The most distinctive residue of this site was a phenylalanine, the only aromatic side chain the target offered there, set on a helix among smaller greasy neighbors. The target was the small subunit of exodeoxyribonuclease VII from Mesoplasma, part of an enzyme that degrades single-stranded DNA. All structures and binding effects described here were computed; none was measured.

Target sequence: MENKDKSFDELMNETNQYINKLNSNDITMDEAMKLFELGVKNLNEAKAKLSENKAKIQKVLEDNKLEDFN

The binder was an antibody Fv, a VH and a VL domain, with each chain numbered sequentially from its first residue.

Starting design, the first baseline: VH: QVQLVQSGAEVKKPGASVKVSCKASGYNFPSSFLNWVRQAPGQGLEWMGWIVPLFGFTNYAQKVQGRVTMTADTSTSTAYMDLRSLRSDDTAVYYCARPGTEGDSEALFGLDVWGQGTTVTVSS VL: DIVMTQTPLSLSVTPGQPASISCKSSQSLVFTEDISLLYWYLQKPGQPPQLLIYEASNRFSGVPDRFSGSGSGTDFTLKISRVEAEDVGIYYCMQGLQAATTFGQGTKVEIK

Folding the sequences together gives this model.
């Protein structure tokens, strides 16, 4: 098993590949269910990385007494 | 108990749109495939596409590609099929149906639960 | 697309007599060694289709034992050993191998 933590971009690229395969006219039901599960896993991991990045940005703003630009 | 309950009958004119709903209960709706199948009067069953409600993954039959949008609201466990630019040959009963999966049905990949059907009539 | 072809398209049966319906697929429906993803449905008048047979030969829960399915690969048969009045309707075969599922044309079964 790989110990590599995938980046947000790698997760999104893999998810797009799964979605492309899901759109195939000949995809089997077994393959479609497996690809859906992989896509959900990748999207959940990507959401977690997005939340972590928001927290890091907020900490930098607070530590430097800066205002949120949004 | 697994159930699929659909919205009521619709009468539309050519060129209009129709949106049919399918409310699910008794199973893991967000993570399950949901199929739409239609049947014109006196005709056989025609698959239109599927959606997986979580994240909204879809696949549409080529015959209706470009005119159909399938969506879902996981908070209400309700799926929707929106068919646009209606023609008289879109007159049909529209069904939602779900495939069986390991652990929830003995009939793996079979459409084991069907909605009651929604009649859509397109006439001038 | 996997094309499903049923014969006959119409069947008129004397009550208590057997009926047989053939379904052929344009490509093999084998999922694993002994499992073909072929399903039979009955659509009674005014009702949605209901599942009768799954994986070619297994009766779905609550289906009477007068219904039986057989076949594998591309050739399948549904048999009704003694047709009853409640068996009237249209019978469909369906392939569940591809996510883009397809149905046979249907076989209308009527009582003589």
């Amino acid at each position: 098993m790989e110990n590599k933590d995938k980046s947000f971009d790698e997760l999104m690229n893999e998810t797009n590949q799964y979605i492309n395969k899901l759109n195939s006219n000949d995809i089997t039901m077994d393959e479609a269910m497996k690809l859906f599960e992989l896509g959900v896993k990748n999207l959940n991991e990507a959401k977690a990385k997005l939340s972590e990045n928001k927290a890091k940005i907020q900490k930098v703003l607070e530590d430097n007494k800066l205002e949120d630009f949004n | 108990q697994v159930q699929l309950v659909q919205s009521g009958a619709e009468v539309k004119k050519p060129g209009a749109s129709v949106k049919v709903s399918c409310k699910a209960s008794g199973y893991n709706f967000p993570s399950s495939f949901l199929n739409w199948v239609r049947q014109a009067p006196g005709q056989g069953l025609e698959w239109m596409g599927w959606i997986v409600p979580l994240f909204g993954f879809t696949n549409y039959a080529q015959k209706v590609q470009g005119r159909v949008t399938m969506t879902a609201d996981t908070s209400t466990s309700t799926a929707y099929m929106d068919l646009r630019s209606l023609r008289s040959d879109d007159t049909a009963v529209y069904y939602c149906a779900r495939p069986g999966t390991e652990g929830d049905s003995e009939a793996l990949f079979g459409l084991d639960v069907w909605g009651q059907g929604t009649t859509v009539t397109v006439s001038s | 697309d996997i094309v499903m072809t049923q014969t006959p398209l119409s069947l008129s049966v004397t009550p208590g007599q057997p009926a047989s319906i053939s379904c052929k697929s344009s490509q093999s429906l084998v999922f694993t060694e002994d499992i073909s993803l072929l399903y039979w449905y009955l659509q009674k008048p005014g009702q949605p289709p209901q599942l009768l047979i799954y994986e070619a030969s297994n009766r779905f829960s609550g289906v009477p034992d007068r219904f039986s399915g057989s076949g594998s690969g591309t050739d399948f048969t549904l048999k009704i050993s003694r047709v009853e009045a409640e068996d009237v309707g249209i019978y469909y075969c369906m392939q569940g191998l591809q996510a883009a599922t397809t149905f046979g044309q249907g076989t209308k079964v009527e009582i003589k």

The phenylalanine was target Phe36. In the starting model, VH Phe33 and VH Phe57 both packed against it. VH Phe33 also covered target Met29, Ala32 and Met33, while VH Phe57 reached target Ile19, Leu22 and Leu43. VL sat over the loop that joins the two helices of the site, where the backbones of VL Leu97 and VL Ala99 hydrogen-bonded to the backbones of target Met29 and Ile27.

Trial 1 combined three substitutions: isoleucine in place of VH Asn59, methionine in place of VL Gly96 and leucine in place of VL Gln98. The Asn59 side chain had hydrogen-bonded to the backbone of target Leu22 and Ser24 and packed on Asn23. Gly96 had only grazed target Met29, and Gln98 had packed on Asp26. With this variant on the binder, predicted affinity decreased sharply relative to the baseline, which was kept. The model gave no reliable placement for the new side chains. One likely factor was that isoleucine cannot hydrogen-bond through its side chain, though the three changes were not separated.

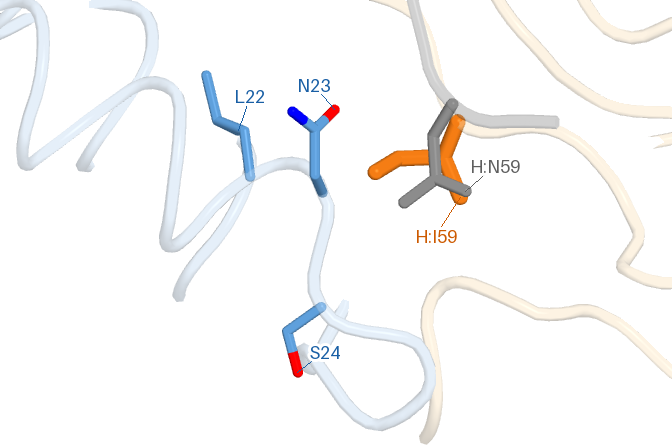
Isoleucine (orange) in place of VH Asn59 (gray), laid onto the earlier design's pose, with target Leu22, Asn23 and Ser24 in blue. Only one of the repeated predictions is pictured each time, with dashes for its possible hydrogen bonds; some don't hold up in repeat predictions, and the text doesn't count them.

Trial 2 changed three VH aromatics: leucine in place of Phe33, glutamine in place of Phe55 and leucine in place of Phe57. Phe33 and Phe57 held the contacts described above, and Phe55 packed on target Val40, Leu43 and Lys47. Once these were introduced, the binder became a much weaker one by prediction, and the baseline stood. No trustworthy new contacts could be read. The loss of three aromatic rings from a greasy surface probably contributed, but no single substitution could be blamed.

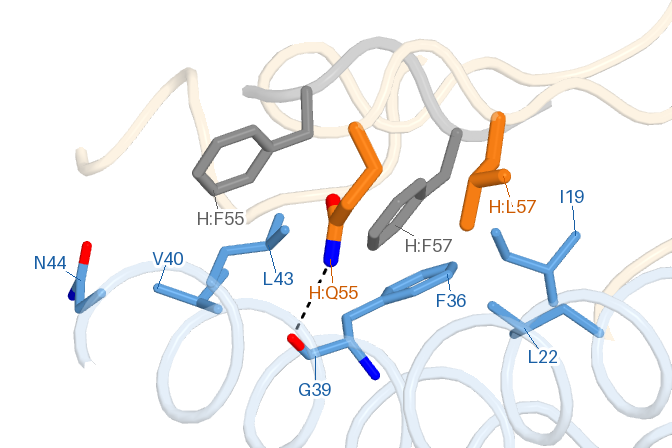
Glutamine in place of VH Phe55 and leucine in place of VH Phe57, near target Ile19, Leu22, Phe36, Val40 and Leu43.

Trial 3 was a single substitution, tyrosine in place of VL Ala100. The alanine had made only slight contact with target Asn25. Against the target, the variant was predicted to perform far worse than the baseline, which did not change. The pose was too uncertain to show where the tyrosine went. Because nothing else was altered, the effect belonged to this position, and the likeliest reason was the much greater bulk of tyrosine.

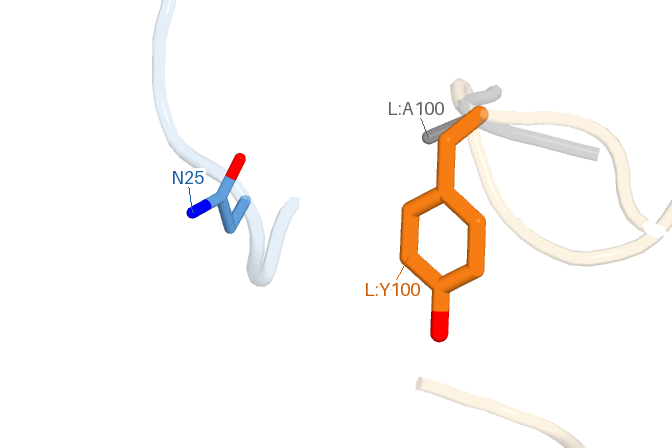
Tyrosine in place of VL Ala100, with target Asn25.

Trial 4 placed serine at VL Gly96 and arginine at VL Gln98. Gly96 lay at the edge of target Met29, and Gln98 packed on target Asp26. With both in place, binding was predicted to be far weaker than for the baseline, so neither was carried forward. The model did not settle on a position for either side chain. Arginine's positive charge might have been expected to suit the acidic Asp26, so opposite charge alone was evidently not enough in this pairing.

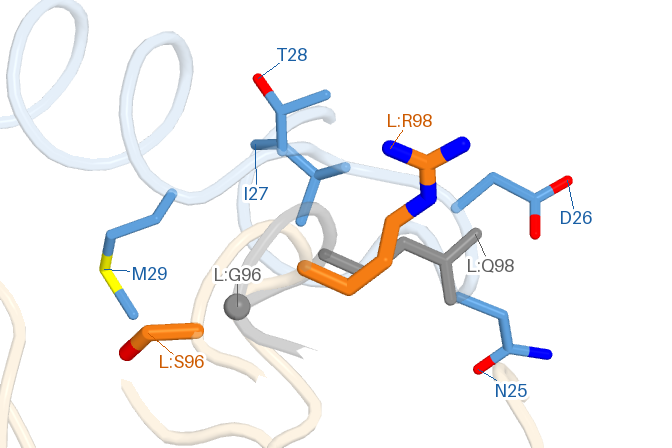
Arginine in place of VL Gln98 and serine in place of VL Gly96, near target Asn25, Asp26, Ile27, Thr28 and Met29.

Trial 5 joined phenylalanine in place of VH Ser31, aspartate in place of VL Phe31 and serine in place of VL Gly96. VH Ser31 had packed on target Phe36, VL Phe31 on target Asp30, and VL Gly96 had merely brushed Met29. It was through these three substitutions that the binder was modified, and its predicted affinity fell steeply; the baseline remained. New contacts were not resolved with confidence. Aspartate near the target's own Asp30 would place like charges close together, a plausible but unisolated cause.

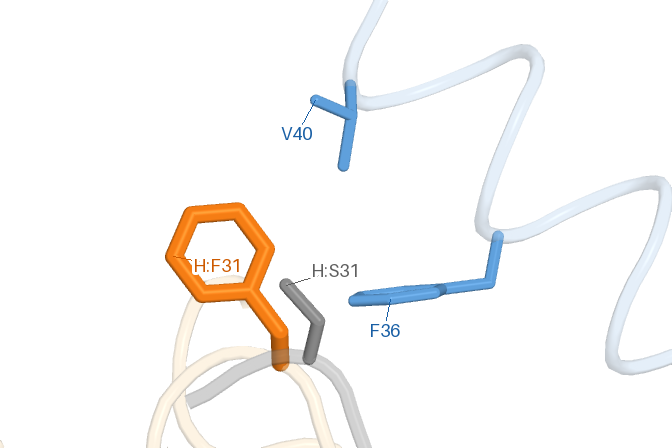
Phenylalanine in place of VH Ser31, with target Phe36 and Val40.

Trial 6 paired tryptophan in place of VH Pro30 with leucine in place of VH Asn59. Pro30 had touched target Phe36 only lightly, whereas Asn59 supplied the side-chain hydrogen bonds to the backbone of target Leu22 and Ser24. For this variant, predicted affinity was greatly decreased relative to the baseline, which was retained. Neither new side chain had a dependable placement. Leucine, like isoleucine, has no polar group to replace those hydrogen bonds, though the tryptophan may also have mattered.

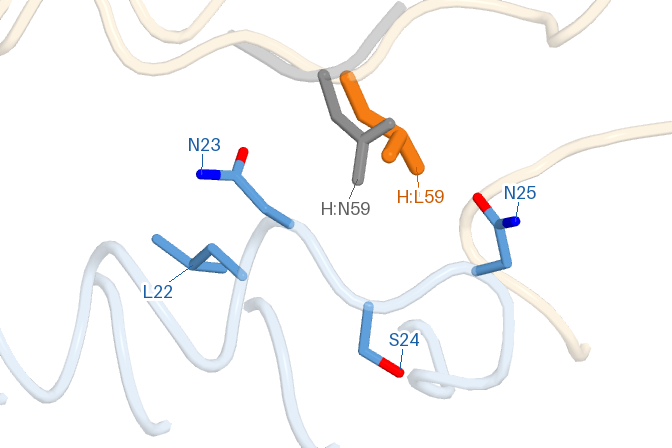
Leucine in place of VH Asn59, with target Leu22, Asn23, Ser24 and Asn25.

Trial 7 put isoleucine in place of both VH Ser31 and VH Phe109. Ser31 packed on target Phe36; Phe109 packed on target Met29, Asp30 and Met33. Once both were introduced, the binder was predicted to become much weaker, and the baseline was unchanged. The new contacts stayed unclear. Losing the aromatic ring at 109 may have cost packing, but the change at 31 was made at the same time.

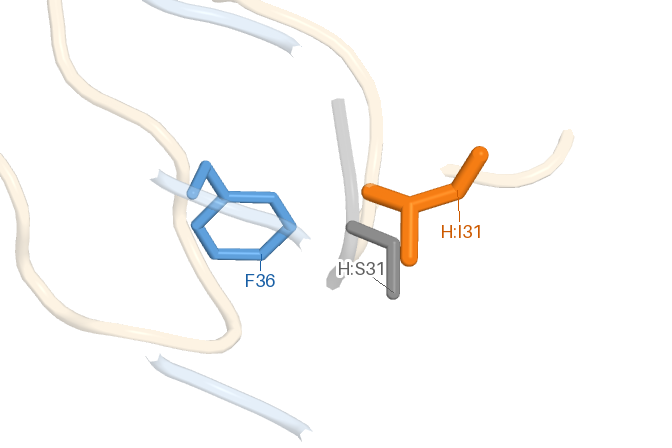
Isoleucine in place of VH Ser31, laid onto the earlier design's pose, with target Phe36.

Trial 8 brought leucine in place of VH Trp50, leucine in place of VH Phe55 and aspartate in place of VL Ala99. Trp50 packed on target Leu22, and Phe55 on Val40, Leu43 and Lys47. Ala99 packed on Met29 besides its backbone hydrogen bond to Ile27. Against the target, this variant was predicted to perform far worse than the baseline, which was kept. No firm pose emerged. A charged aspartate in place of a small alanine beside greasy Met29 was one plausible problem among three.

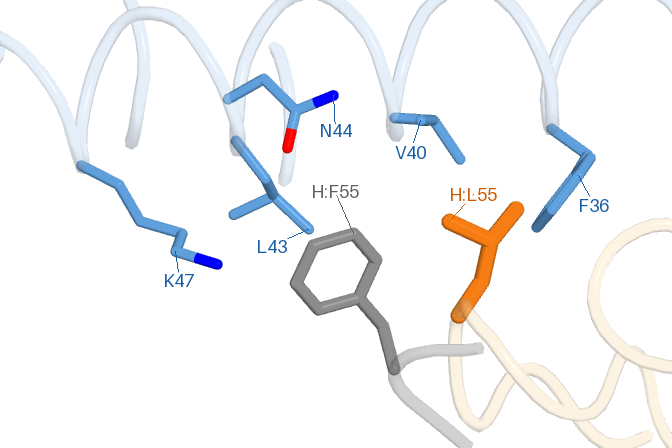
Leucine in place of VH Phe55, laid onto the earlier design's pose, with target Phe36, Val40, Leu43, Asn44 and Lys47.

Trial 9 returned to the three VH aromatics, with leucine in place of Phe33 and methionine in place of both Phe55 and Phe57. The old contacts were those listed for trial 2. With these in place, binding was predicted to be weaker than for the baseline, a plain drop rather than a large one, and the baseline held. The new side chains again lacked a confident position. Methionine is greasy and flexible but not aromatic, which may explain why it was an incomplete substitute.

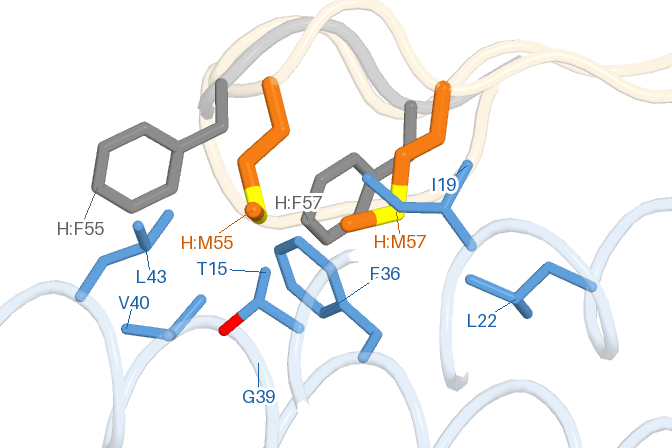
Methionine in place of VH Phe57 and VH Phe55, near target Thr15, Ile19, Leu22, Phe36, Gly39, Val40 and Leu43.

Trial 10 combined glycine in place of VH Phe55 with glutamate in place of VH Asp104. Phe55 still packed on target Val40, Leu43 and Lys47; Asp104 had no steady contact with the target. It was through this pair that the binder was modified, and its predicted affinity rose. Both substitutions were carried into the new baseline. Neither new residue held a steady target contact. VH Leu54 moved its packing from target Val40 to Phe36, and VH Phe57 lost Leu43. These contacts did not explain the gain, and the two changes were not separated.

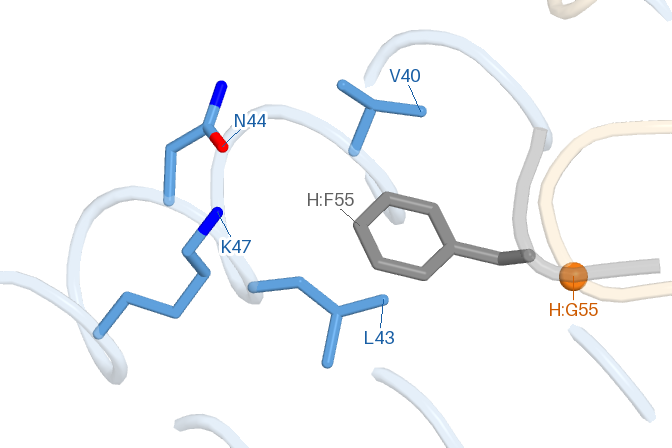
Glycine in place of VH Phe55, with target Val40, Leu43, Asn44 and Lys47.

Trial 11 introduced isoleucine in place of VH Phe57, serine in place of VL Phe31 and alanine in place of VL Leu97. Phe57 now packed on target Ile19, Leu22 and Phe36, VL Phe31 packed on Asp30, and the Leu97 backbone hydrogen-bonded to that of Met29. For this variant, predicted affinity was much decreased relative to the baseline, which stayed in place. The resulting contacts could not be trusted. All three new side chains were smaller, and two aromatics were gone, so lost packing was a reasonable but shared explanation.

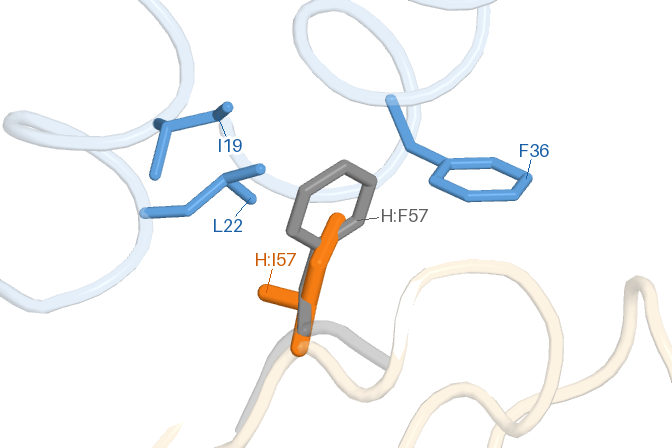
Isoleucine in place of VH Phe57, with target Ile19, Leu22 and Phe36.

Trial 12 tested isoleucine in place of VH Asn59 alone. In the current baseline, the asparagine side chain hydrogen-bonded to the backbone of target Leu22 and Ser24. Once isoleucine was introduced, the binder was predicted to become far weaker, and the baseline was not replaced. The isoleucine had no confident pose. Here the effect was isolated: a greasy side chain unable to hydrogen-bond was a poor replacement for asparagine.

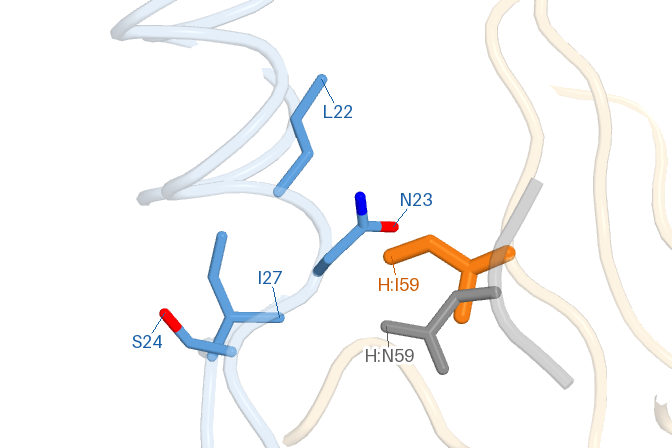
Isoleucine in place of VH Asn59, with target Leu22, Asn23, Ser24 and Ile27.

Trial 13 made three VH substitutions: arginine in place of Ser31, proline in place of Phe33 and glycine in place of Phe57. Ser31 packed on target Phe36, Phe33 on Met29, Ala32, Met33 and Phe36, and Phe57 on Ile19, Leu22 and Phe36. Against the target, the variant was predicted to perform far worse than the baseline, which was left as it was. No reliable contacts replaced the old ones. Removing two aromatic side chains that shared target Phe36 likely hurt, with the arginine's share unknown.

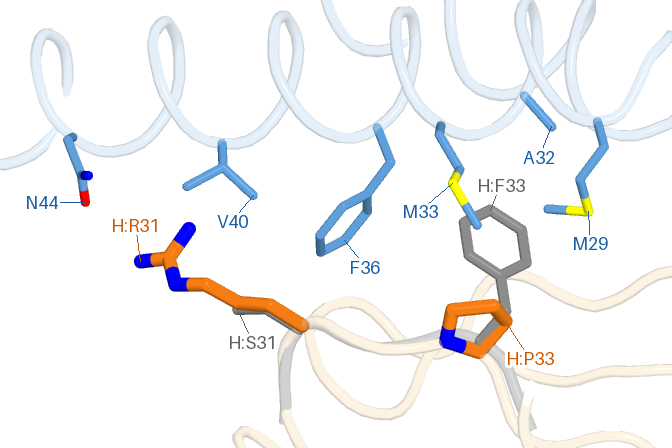
Proline in place of VH Phe33 and arginine in place of VH Ser31, laid onto the earlier design's pose, near target Met29, Ala32, Met33, Phe36, Val40 and Asn44.

Trial 14 set glutamate in place of VH Leu54, leucine in place of VH Pro99 and lysine in place of VL Gln98. Leu54 packed on target Phe36, Pro99 on Met33 and Gln98 on Asp26. With all three in place, binding was predicted to be stronger than for the baseline, and they were carried forward together. Glu54 packed on target Phe36 and Val40, Leu99 packed on Met29, and the Lys98 side chain hydrogen-bonded to the backbone of Asp26. VH Trp50 gained Ala32, VH Phe57 gained Gly39 and VL Ala99 gained Ile27. Lysine's positive charge plausibly suited the acidic Asp26, but the gain could not be assigned to one substitution.

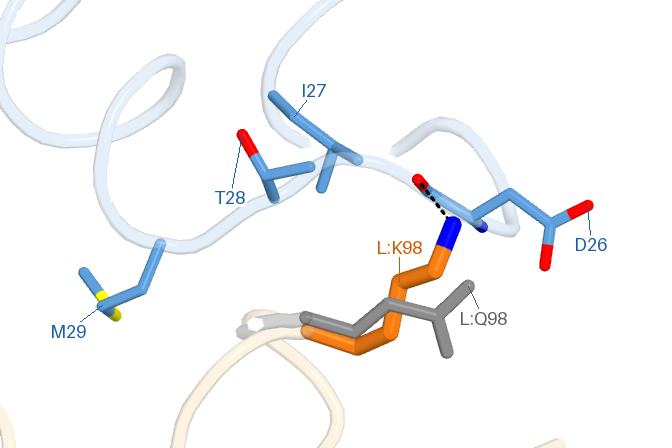
Lysine in place of VL Gln98, with target Asp26, Ile27, Thr28 and Met29.

Trial 15 was valine in place of VH Thr58. The threonine made only marginal contact with target Leu22 and Asn23. It was through this one substitution that the binder was modified, and its predicted affinity held steady; the baseline kept its threonine. Valine made the same marginal contacts. The two side chains are similar in size, and the threonine's hydroxyl was apparently not important here.

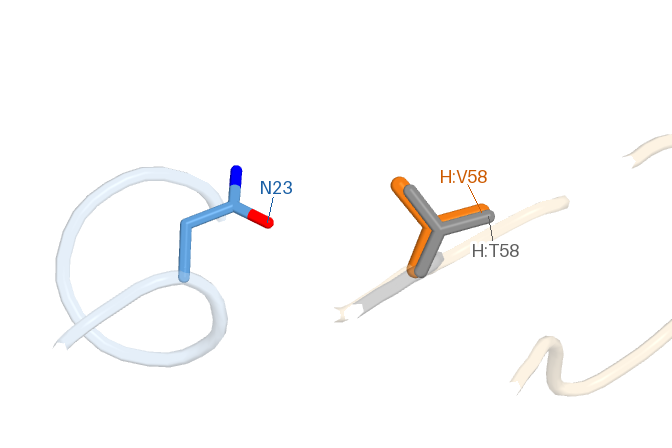
Valine in place of VH Thr58, with target Asn23.

Trial 16 was glycine in place of VH Val52, whose side chain packed on target Phe36. For this variant, predicted affinity increased relative to the baseline, and the glycine was adopted. Gly52 kept only a trace of contact with Phe36, while VH Ser31 and VH Glu54 lost their packing on it. VL Lys98 gained packing on target Thr28. The substitution was isolated, but the contacts, more lost than gained, did not explain the improvement.

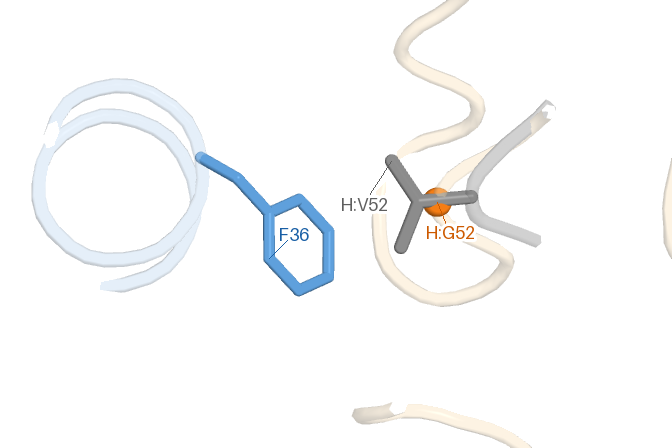
Glycine in place of VH Val52, with target Phe36.

That variant was the overall best, predicted to bind far better than the starting design. It carried VH Gly52, Glu54, Gly55, Leu99 and Glu104, and VL Lys98. Its modelled interface was only moderately confident.

Final design: VH: QVQLVQSGAEVKKPGASVKVSCKASGYNFPSSFLNWVRQAPGQGLEWMGWIGPEGGFTNYAQKVQGRVTMTADTSTSTAYMDLRSLRSDDTAVYYCARLGTEGESEALFGLDVWGQGTTVTVSS VL: DIVMTQTPLSLSVTPGQPASISCKSSQSLVFTEDISLLYWYLQKPGQPPQLLIYEASNRFSGVPDRFSGSGSGTDFTLKISRVEAEDVGIYYCMQGLKAATTFGQGTKVEIK

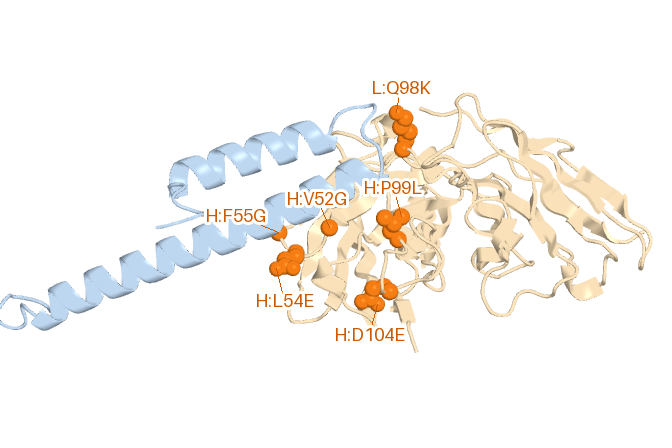
The whole final complex, with the target in pale blue, the binder in pale orange and the side chains that differ from the start as orange spheres.

Taken together, the predictions favored a binder that kept aromatic side chains at VH 33 and 57 against the greasy helix surface around target Phe36. Every replacement tried there came with a loss, though always in company. VH Asn59 had the clearest support: its side chain hydrogen-bonded to the backbone of target Leu22, and isoleucine alone was costly. Greasy residues were best avoided there.

Over the loop, the predictions favored small residues at VL 99 and 100, with the warning against tyrosine at 100 resting on an isolated test. The backbone hydrogen bonds of VL Leu97 and Ala99 to target Met29 and Ile27 persisted in the final model. At VL 98, lysine appeared promising, forming a modelled salt bridge with target Asp26, but arginine beside Ser96 had failed, so a positive charge was no guarantee.

More contact was not always better. Glycine at VH 52 was favored on its own, and glycine at VH 55 was favored alongside Glu104, although both gave up packing. VH 58 tolerated either threonine or valine. The roles of VH Glu54 and Leu99 remained unproven, since they arrived together with VL Lys98.